The RNA-binding protein Hfq poses a mixed chemical problem: its site spreads nonpolar side chains, polar groups and exposed backbone across helices, strands and loops. A minibinder must cover the greasy parts without leaving buried polar atoms unpaired.

Target sequence: MKQGNMQDVFLNTLRKNNIFVTVFLMNGFQLKGLIKSYDNYTVLLETEGKQQLIYKHAISTYVPTKTITMDLEE

Starting binder: MKKQVLSLMKKFLVKQYKIFAGDTDKQASKKADAVIKELKKANARTVATVLYVTLDNVLTNPKEPEKLKKFARKILRQLNAVVRANS

Structure prediction before any mutation:
Amino acid sequence: MKQGNMQDVFLNTLRKNNIFVTVFLMNGFQLKGLIKSYDNYTVLLETEGKQQLIYKHAISTYVPTKTITMDLEE
Amino acid sequence: MKKQVLSLMKKFLVKQYKIFAGDTDKQASKKADAVIKELKKANARTVATVLYVTLDNVLTNPKEPEKLKKFARKILRQLNAVVRANS
């Protein structure tokens, strides 16, 4: 398992496979939806047809709803 | 391995919430337990992956407090040992 860039591979895996995630925020709130896009600082999450831009700094944990296999070669 | 990784995840989350939000032990533990409840639904490999990603996010962010980064390195060493023992 590669170290140092796992976050990007993980987010891309969630985005490519349309895996629903629960995003736990530092303030204790949870958001559930699909990762639509991301960059170095932000994640775009789609919940019930509406998109929210969330700063990565505000995110504690992404918990996928399905078993995930990270594909480091893609 | 899943139980061990979940224990490491909770230790890290509690520390993170206390540093980031100024939470008490009780407040941080409650937030961490909500994460653990969702993670328990996943298999051991997924739980380990989520912890690796969580630690990577902290360790690669230059704005994170060094106190949290030092703790993340400790947790990462323990996670690597747990994963190696089960491979």

All structures and outcomes here are computed, and no binding was measured. Each variant is built on, and compared with, the best design so far, called the reference. Residues belong to the binder unless assigned to Hfq.

## Variant 1: D56M

How does D56M compare with the reference in predicted affinity?

Prediction: It matches the reference closely. Asp56, on helix 3, touches Hfq Gly4 and hydrogen-bonds to the backbone of Hfq Gln7. Methionine instead rests against Hfq Met6, apparently an even trade of polar for nonpolar contact. Asp56 stays.

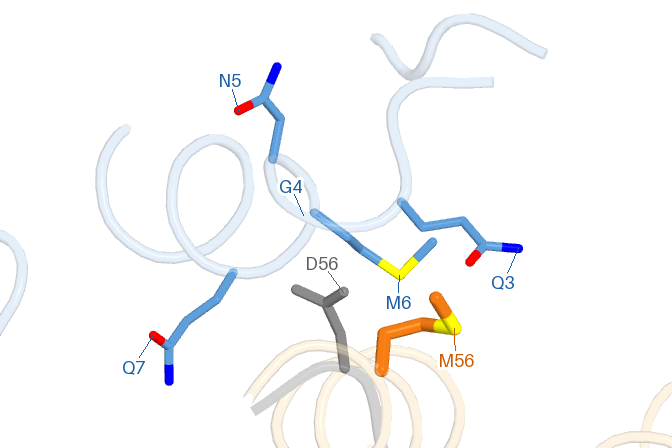
D56M beside Hfq Gly4, Met6 and Gln7, with the old side chain gray, the new one orange and target residues blue. The close-ups each come from a single predicted structure, whose polar contacts are dashed; the text goes by what most predictions agree on, which may be fewer bonds.

## Variant 2: K31H, A34W

Is binding predicted to improve with K31H and A34W?

Prediction: No, it worsens. On helix 2, histidine keeps lysine's contact with Hfq Gly28 but loses its hydrogen bond to the Hfq Met26 backbone, while Trp34 only grazes Hfq Phe24. The lost bond may matter, although Tyr17 gains another and neither mutation is tested alone. Both are dropped.

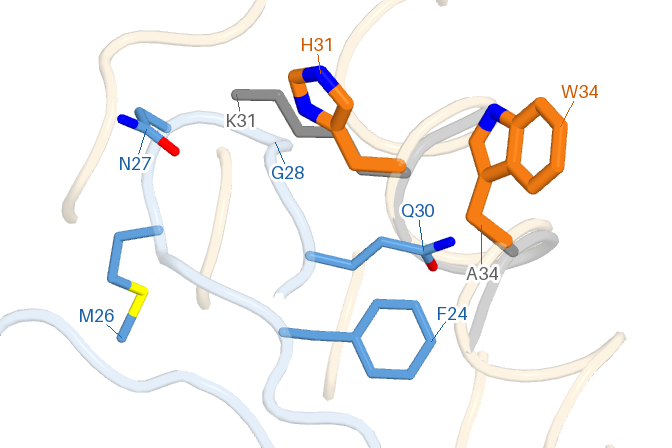
K31H and A34W near Hfq Phe24, Met26, Gly28 and Gln30.

## Variant 3: V35Y, T49M

Does the variant with V35Y and T49M gain or lose modelled affinity?

Prediction: It loses a great deal. Val35, on helix 2, lies against Hfq Phe24 and Thr61, and Thr49, on helix 3, against Hfq Phe10 and Met70. The variant cannot be placed reliably, so contacts cannot explain the loss. Neither mutation is kept.

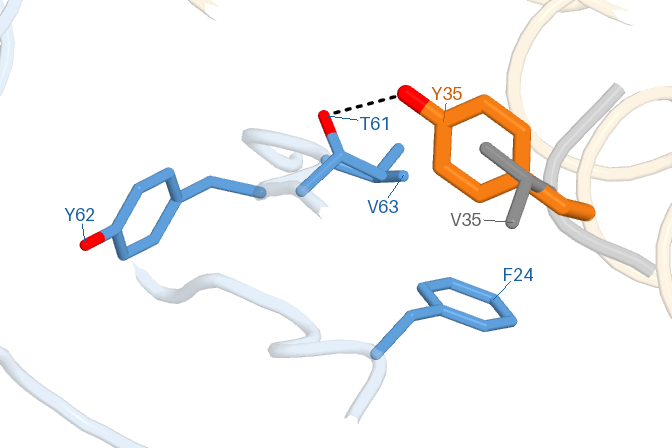
V35Y near Hfq Phe24, Thr61, Tyr62 and Val63.

## Variant 4: T49I

Where does T49I stand against the reference in computed affinity?

Prediction: It outperforms the reference. Isoleucine retains threonine's contacts with Hfq Phe10 and Met70 and adds Hfq Ile68 and Leu72. Replacing a hydroxyl with hydrocarbon plausibly suits this greasy cluster. Arg45 also gains a hydrogen bond to the Hfq Met70 backbone. T49I is carried forward.

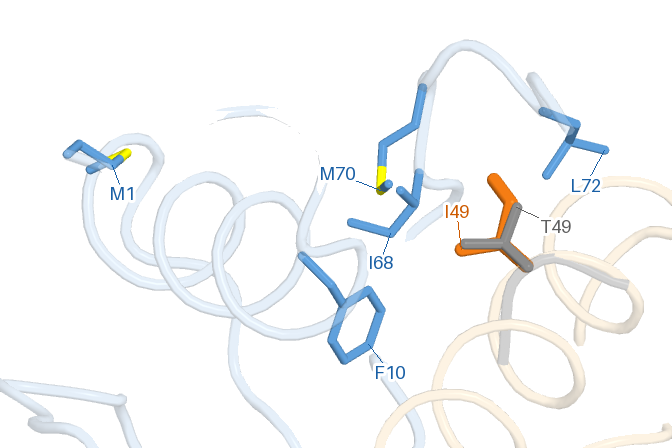
T49I among Hfq Phe10, Ile68, Met70 and Leu72.

## Variant 5: V53W

Is the binder expected to bind better with V53W?

Prediction: No, far worse. Val53, on helix 3, meets Hfq Met6, Gln7 and Phe10. Tryptophan also reaches Hfq Leu11 and Tyr62, but Val35 parts from Hfq Thr61 and Asp56 loses its backbone partner. Despite new hydrogen bonds elsewhere, the bulky ring probably unsettles the fit. Valine stays.

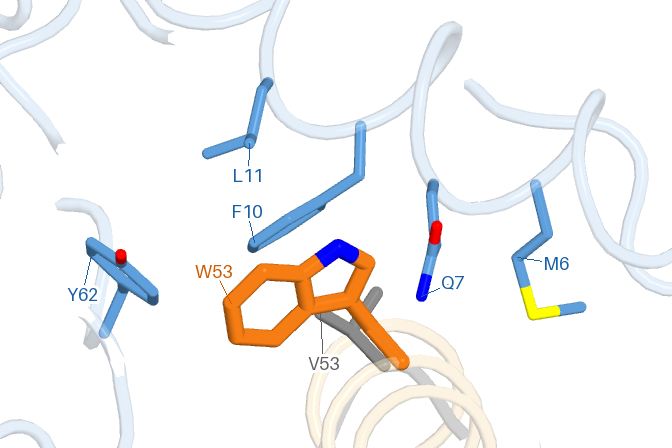
V53W among Hfq Met6, Gln7, Phe10, Leu11 and Tyr62.

## Variant 6: V53E

Does V53E raise or lower predicted affinity?

Prediction: Neither; affinity is conserved. Glutamate lies against Hfq Met6, Phe10 and Tyr62 and hydrogen-bonds to Hfq Gln7, whose backbone loses its bond with Asp56. The flexible chain may supply packing while its charged tip finds a partner. The reference is unchanged.

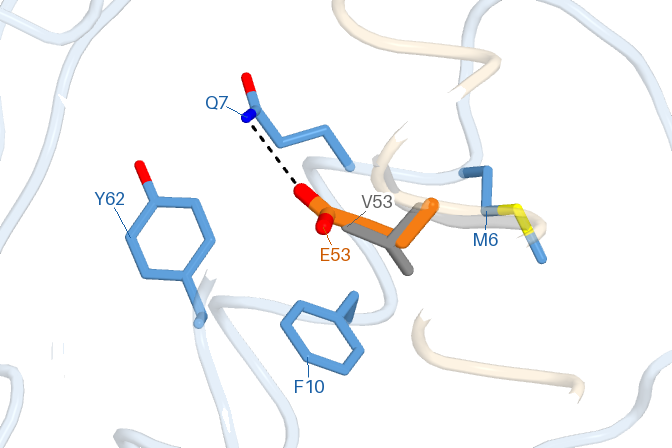
V53E beside Hfq Met6, Gln7, Phe10 and Tyr62.

## Variant 7: T46W

How does the modelled affinity of T46W compare with the reference?

Prediction: It falls far short. Thr46, on helix 3, touches Hfq Pro64 and hydrogen-bonds to the Hfq Ile68 backbone. Tryptophan adds contact with Hfq Phe10 and Met70 but forfeits that bond, and Val50 separates from Hfq Pro64. A small polar residue seems to fit better, and threonine stays.

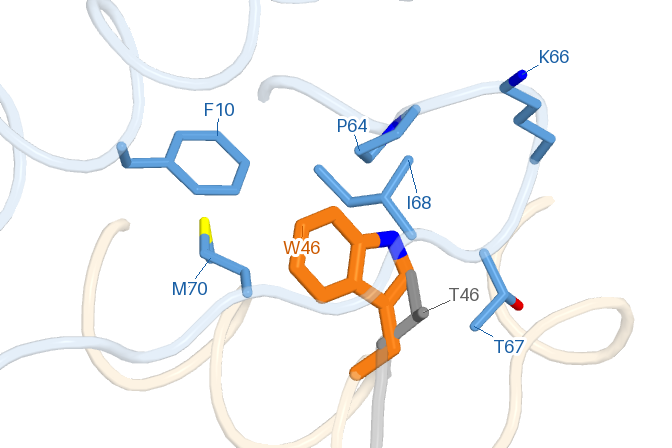
T46W near Hfq Phe10, Pro64, Ile68 and Met70.

## Variant 8: R45K

Does R45K improve computed binding?

Prediction: No, it is about the same. Arg45, on helix 3, bonds to the Hfq Met70 backbone and touches Hfq Leu72. Lysine keeps the charge but makes no lasting contact, suggesting that those interactions add little. Arginine remains.

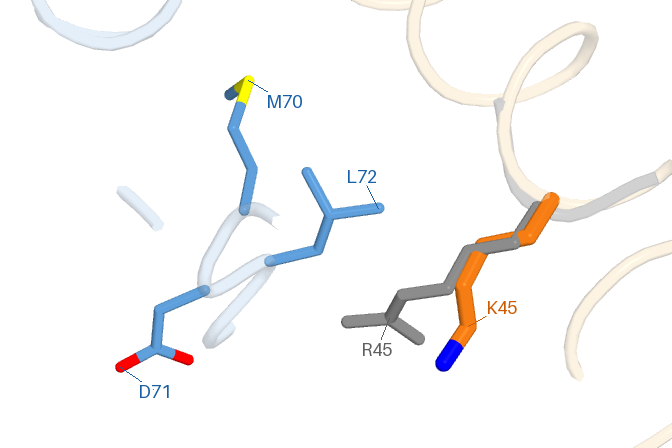
R45K beside Hfq Met70, Asp71 and Leu72.

## Variant 9: A42L

Is the A42L variant expected to gain or lose affinity?

Prediction: It gains affinity. Ala42, in the loop before helix 3, has no stable contact with Hfq. Leucine reaches Hfq Pro64 and Lys66, probably burying more hydrocarbon surface. Asn43 also meets Hfq Thr67, and Asp56 meets Hfq Gly4. A42L joins the reference.

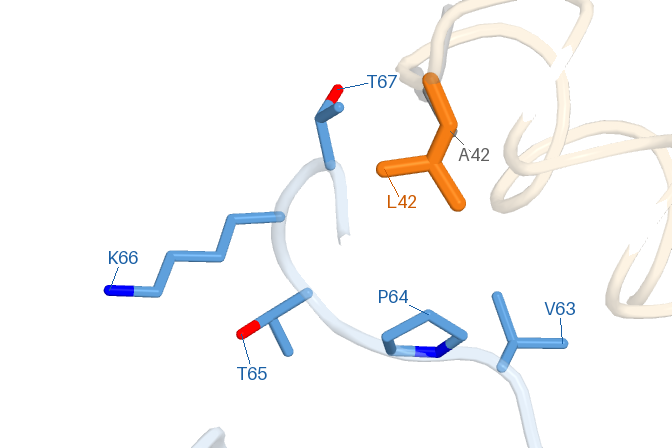
A42L near Hfq Pro64, Lys66 and Thr67.

## Variant 10: R45N

How does R45N fare against the reference in predicted affinity?

Prediction: It is a close match. The shorter, neutral asparagine gives up arginine's bond to the Hfq Met70 backbone and finds no replacement. Neither that bond nor the charge appears essential. Arg45 is retained.

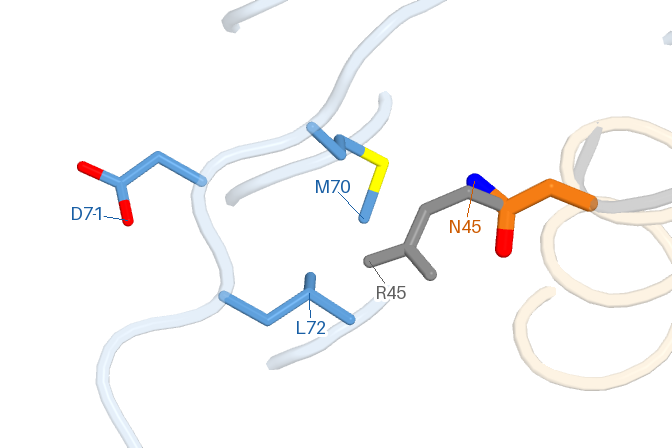
R45N beside Hfq Met70, Asp71 and Leu72.

## Variant 11: Y17R

Is modelled binding stronger with Y17R?

Prediction: No, about the same. Tyr17, on helix 1, rests on Hfq Met26 and Ser60, which arginine merely brushes. Lys31 loses its contacts too, while Asn57 gains a hydrogen bond to Hfq Gln7, possibly compensating. Tyrosine stays.

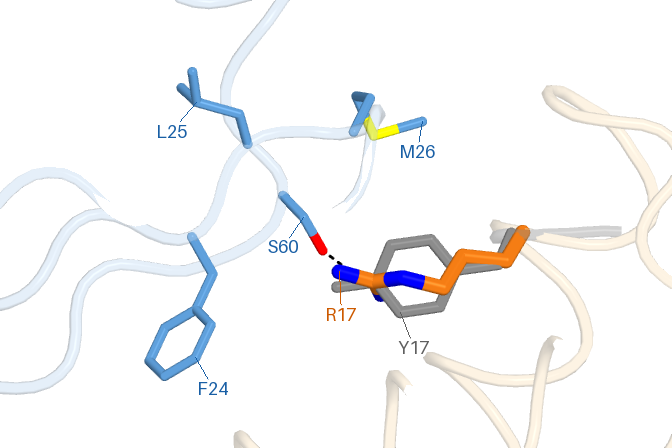
Y17R near Hfq Phe24, Leu25, Met26 and Ser60.

## Variant 12: S29D, S87Q

Do S29D and S87Q add to or subtract from computed affinity?

Prediction: Neither; it holds steady. Position 29, on helix 2, and position 87, at the chain's end, make no persistent target contact before or after, which likely explains the indifference. Both serines remain.

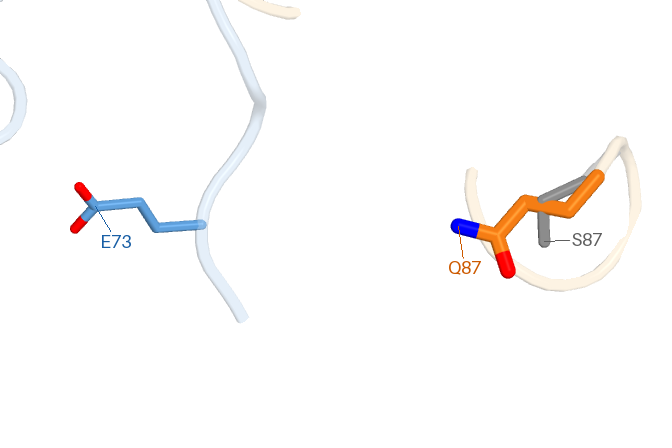
S87Q with Hfq Glu73.

## Variant 13: L76I

How does L76I compare with the reference in expected affinity?

Prediction: The two are about level. Leu76, on helix 4, only skims Hfq Gln3, and its isomer isoleucine makes no regular contact, so little seems at stake. The mutation is not kept.

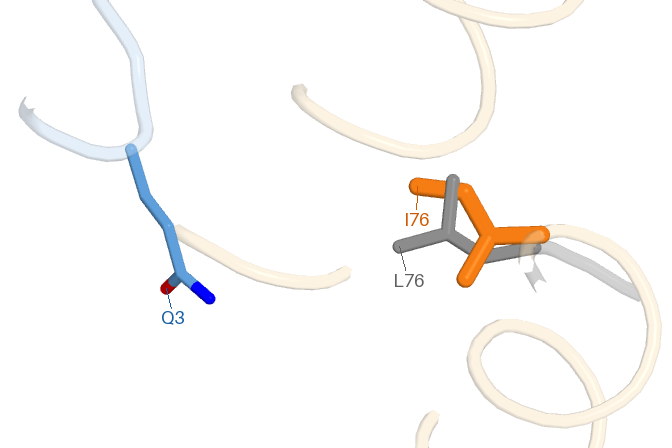
L76I with Hfq Gln3.

## Variant 14: I49L, Y52F

Is the binder predicted to bind better with I49L and Y52F?

Prediction: No, worse. Leu49 touches the same residues as isoleucine. Nearby on helix 3, Phe52 lacks tyrosine's hydroxyl and keeps Hfq Met6 but loses Hfq Met1 and Leu72. Arg45 and Asp56 also lose bonds to the target's backbone. Altered branching, the missing hydroxyl or both could be responsible. The pair is dropped.

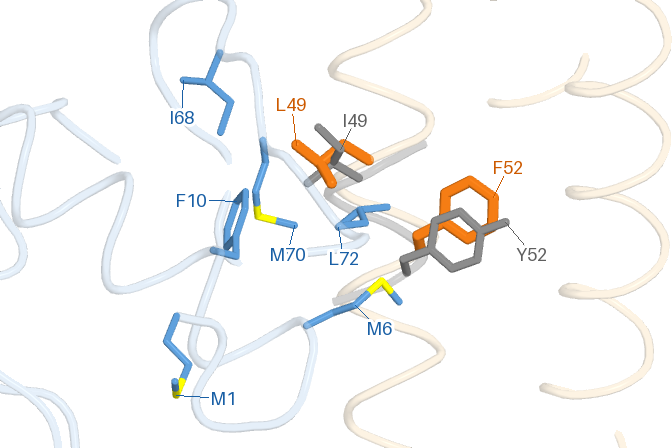
I49L and Y52F among Hfq Met1, Met6, Phe10, Ile68, Met70 and Leu72.

## Variant 15: N43H, V53F

Is modelled affinity gained or lost with N43H and V53F?

Prediction: It is lost. Loop residue 43 keeps its contact with Hfq Thr67 and adds a hydrogen bond through its own backbone. Phe53 reaches Hfq Leu11, while Arg45 and Asp56 lose hydrogen bonds. The resemblance to V53W suggests crowding, though His43 may contribute. Neither is retained.

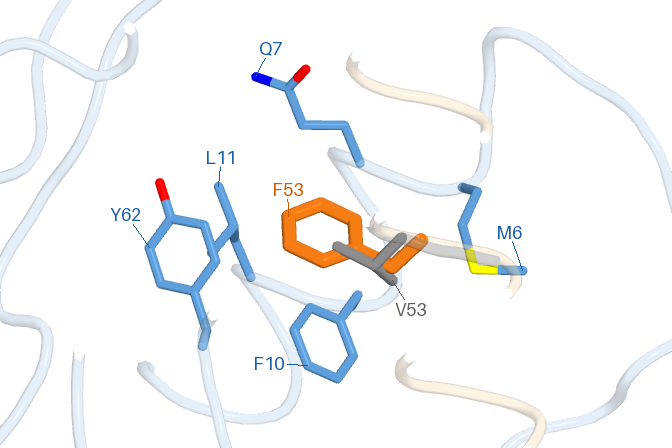
V53F among Hfq Met6, Gln7, Phe10, Leu11 and Tyr62.

## Variant 16: E64F, L76H

How does the variant with E64F and L76H compare in predicted affinity?

Prediction: It outperforms the reference. Glu64, in a loop, hardly reaches Hfq His57, whereas phenylalanine settles against Hfq Met26 and His57. Lys63 also meets that histidine, and Asn57 bonds to Hfq Gln7. His76 has no lasting target contact, so aromatic packing at position 64 is a plausible reason, but the mutations are not separated. Both are carried forward.

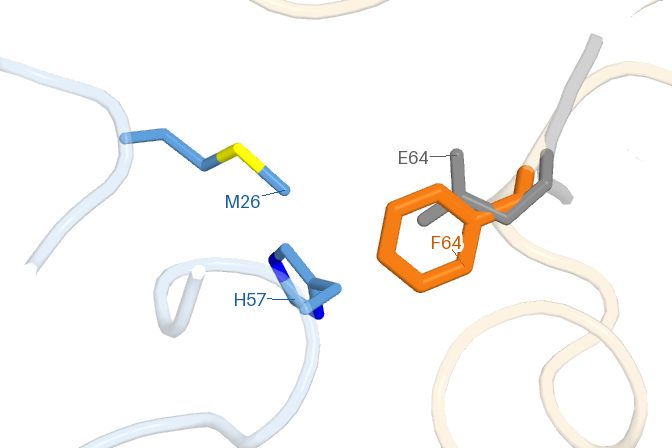
E64F beside Hfq Met26 and His57.

## Variant 17: V50T

Does computed binding improve with V50T?

Prediction: No, it is about the same. On helix 3, threonine touches Hfq Pro64 just as valine does. Their similar branched shape may matter more here than polarity. Valine stays.

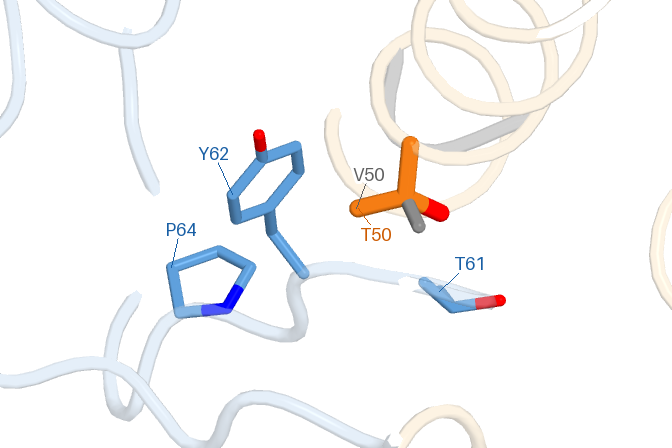
V50T near Hfq Thr61, Tyr62 and Pro64.

## What Hfq asks of a binder

The best design carries A42L, T49I, E64F and L76H. It is predicted to bind far better than the start, with a confidently modelled interface.

Final binder: MKKQVLSLMKKFLVKQYKIFAGDTDKQASKKADAVIKELKKLNARTVAIVLYVTLDNVLTNPKFPEKLKKFARKIHRQLNAVVRANS

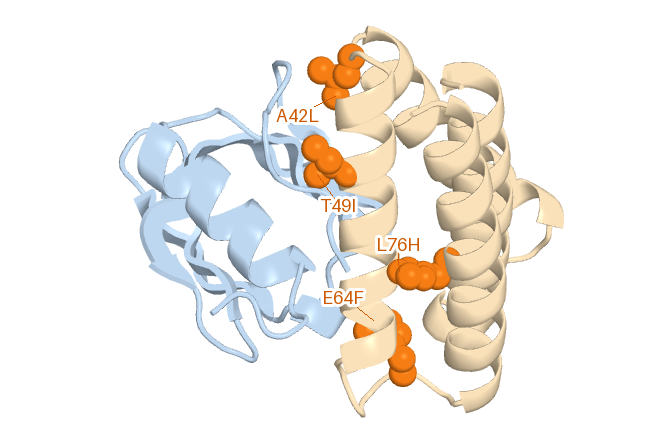
The final complex, with Hfq pale blue, the binder pale orange and side chains that differ from the start as orange spheres.

The predictions favor an interface centred on helix 3: isoleucine at 49 against Hfq Phe10, Ile68, Met70 and Leu72, a small hydrogen-bonding threonine at 46, and a modestly sized residue at 53, where valine and glutamate fare alike. In the loops, they favor leucine at 42 and, tested only alongside His76, phenylalanine at 64. Keeping Lys31, Val35 and Tyr52 looks prudent, although that evidence comes from paired mutations. Positions 17, 45, 50 and 56 tolerate the replacements tried.

Above all, the predictions argue against tryptophan at 46 and large aromatic rings at 53, which touch more of Hfq yet fare worse. They favor added nonpolar surface where there appears to be room for it, with the neighboring fit preserved.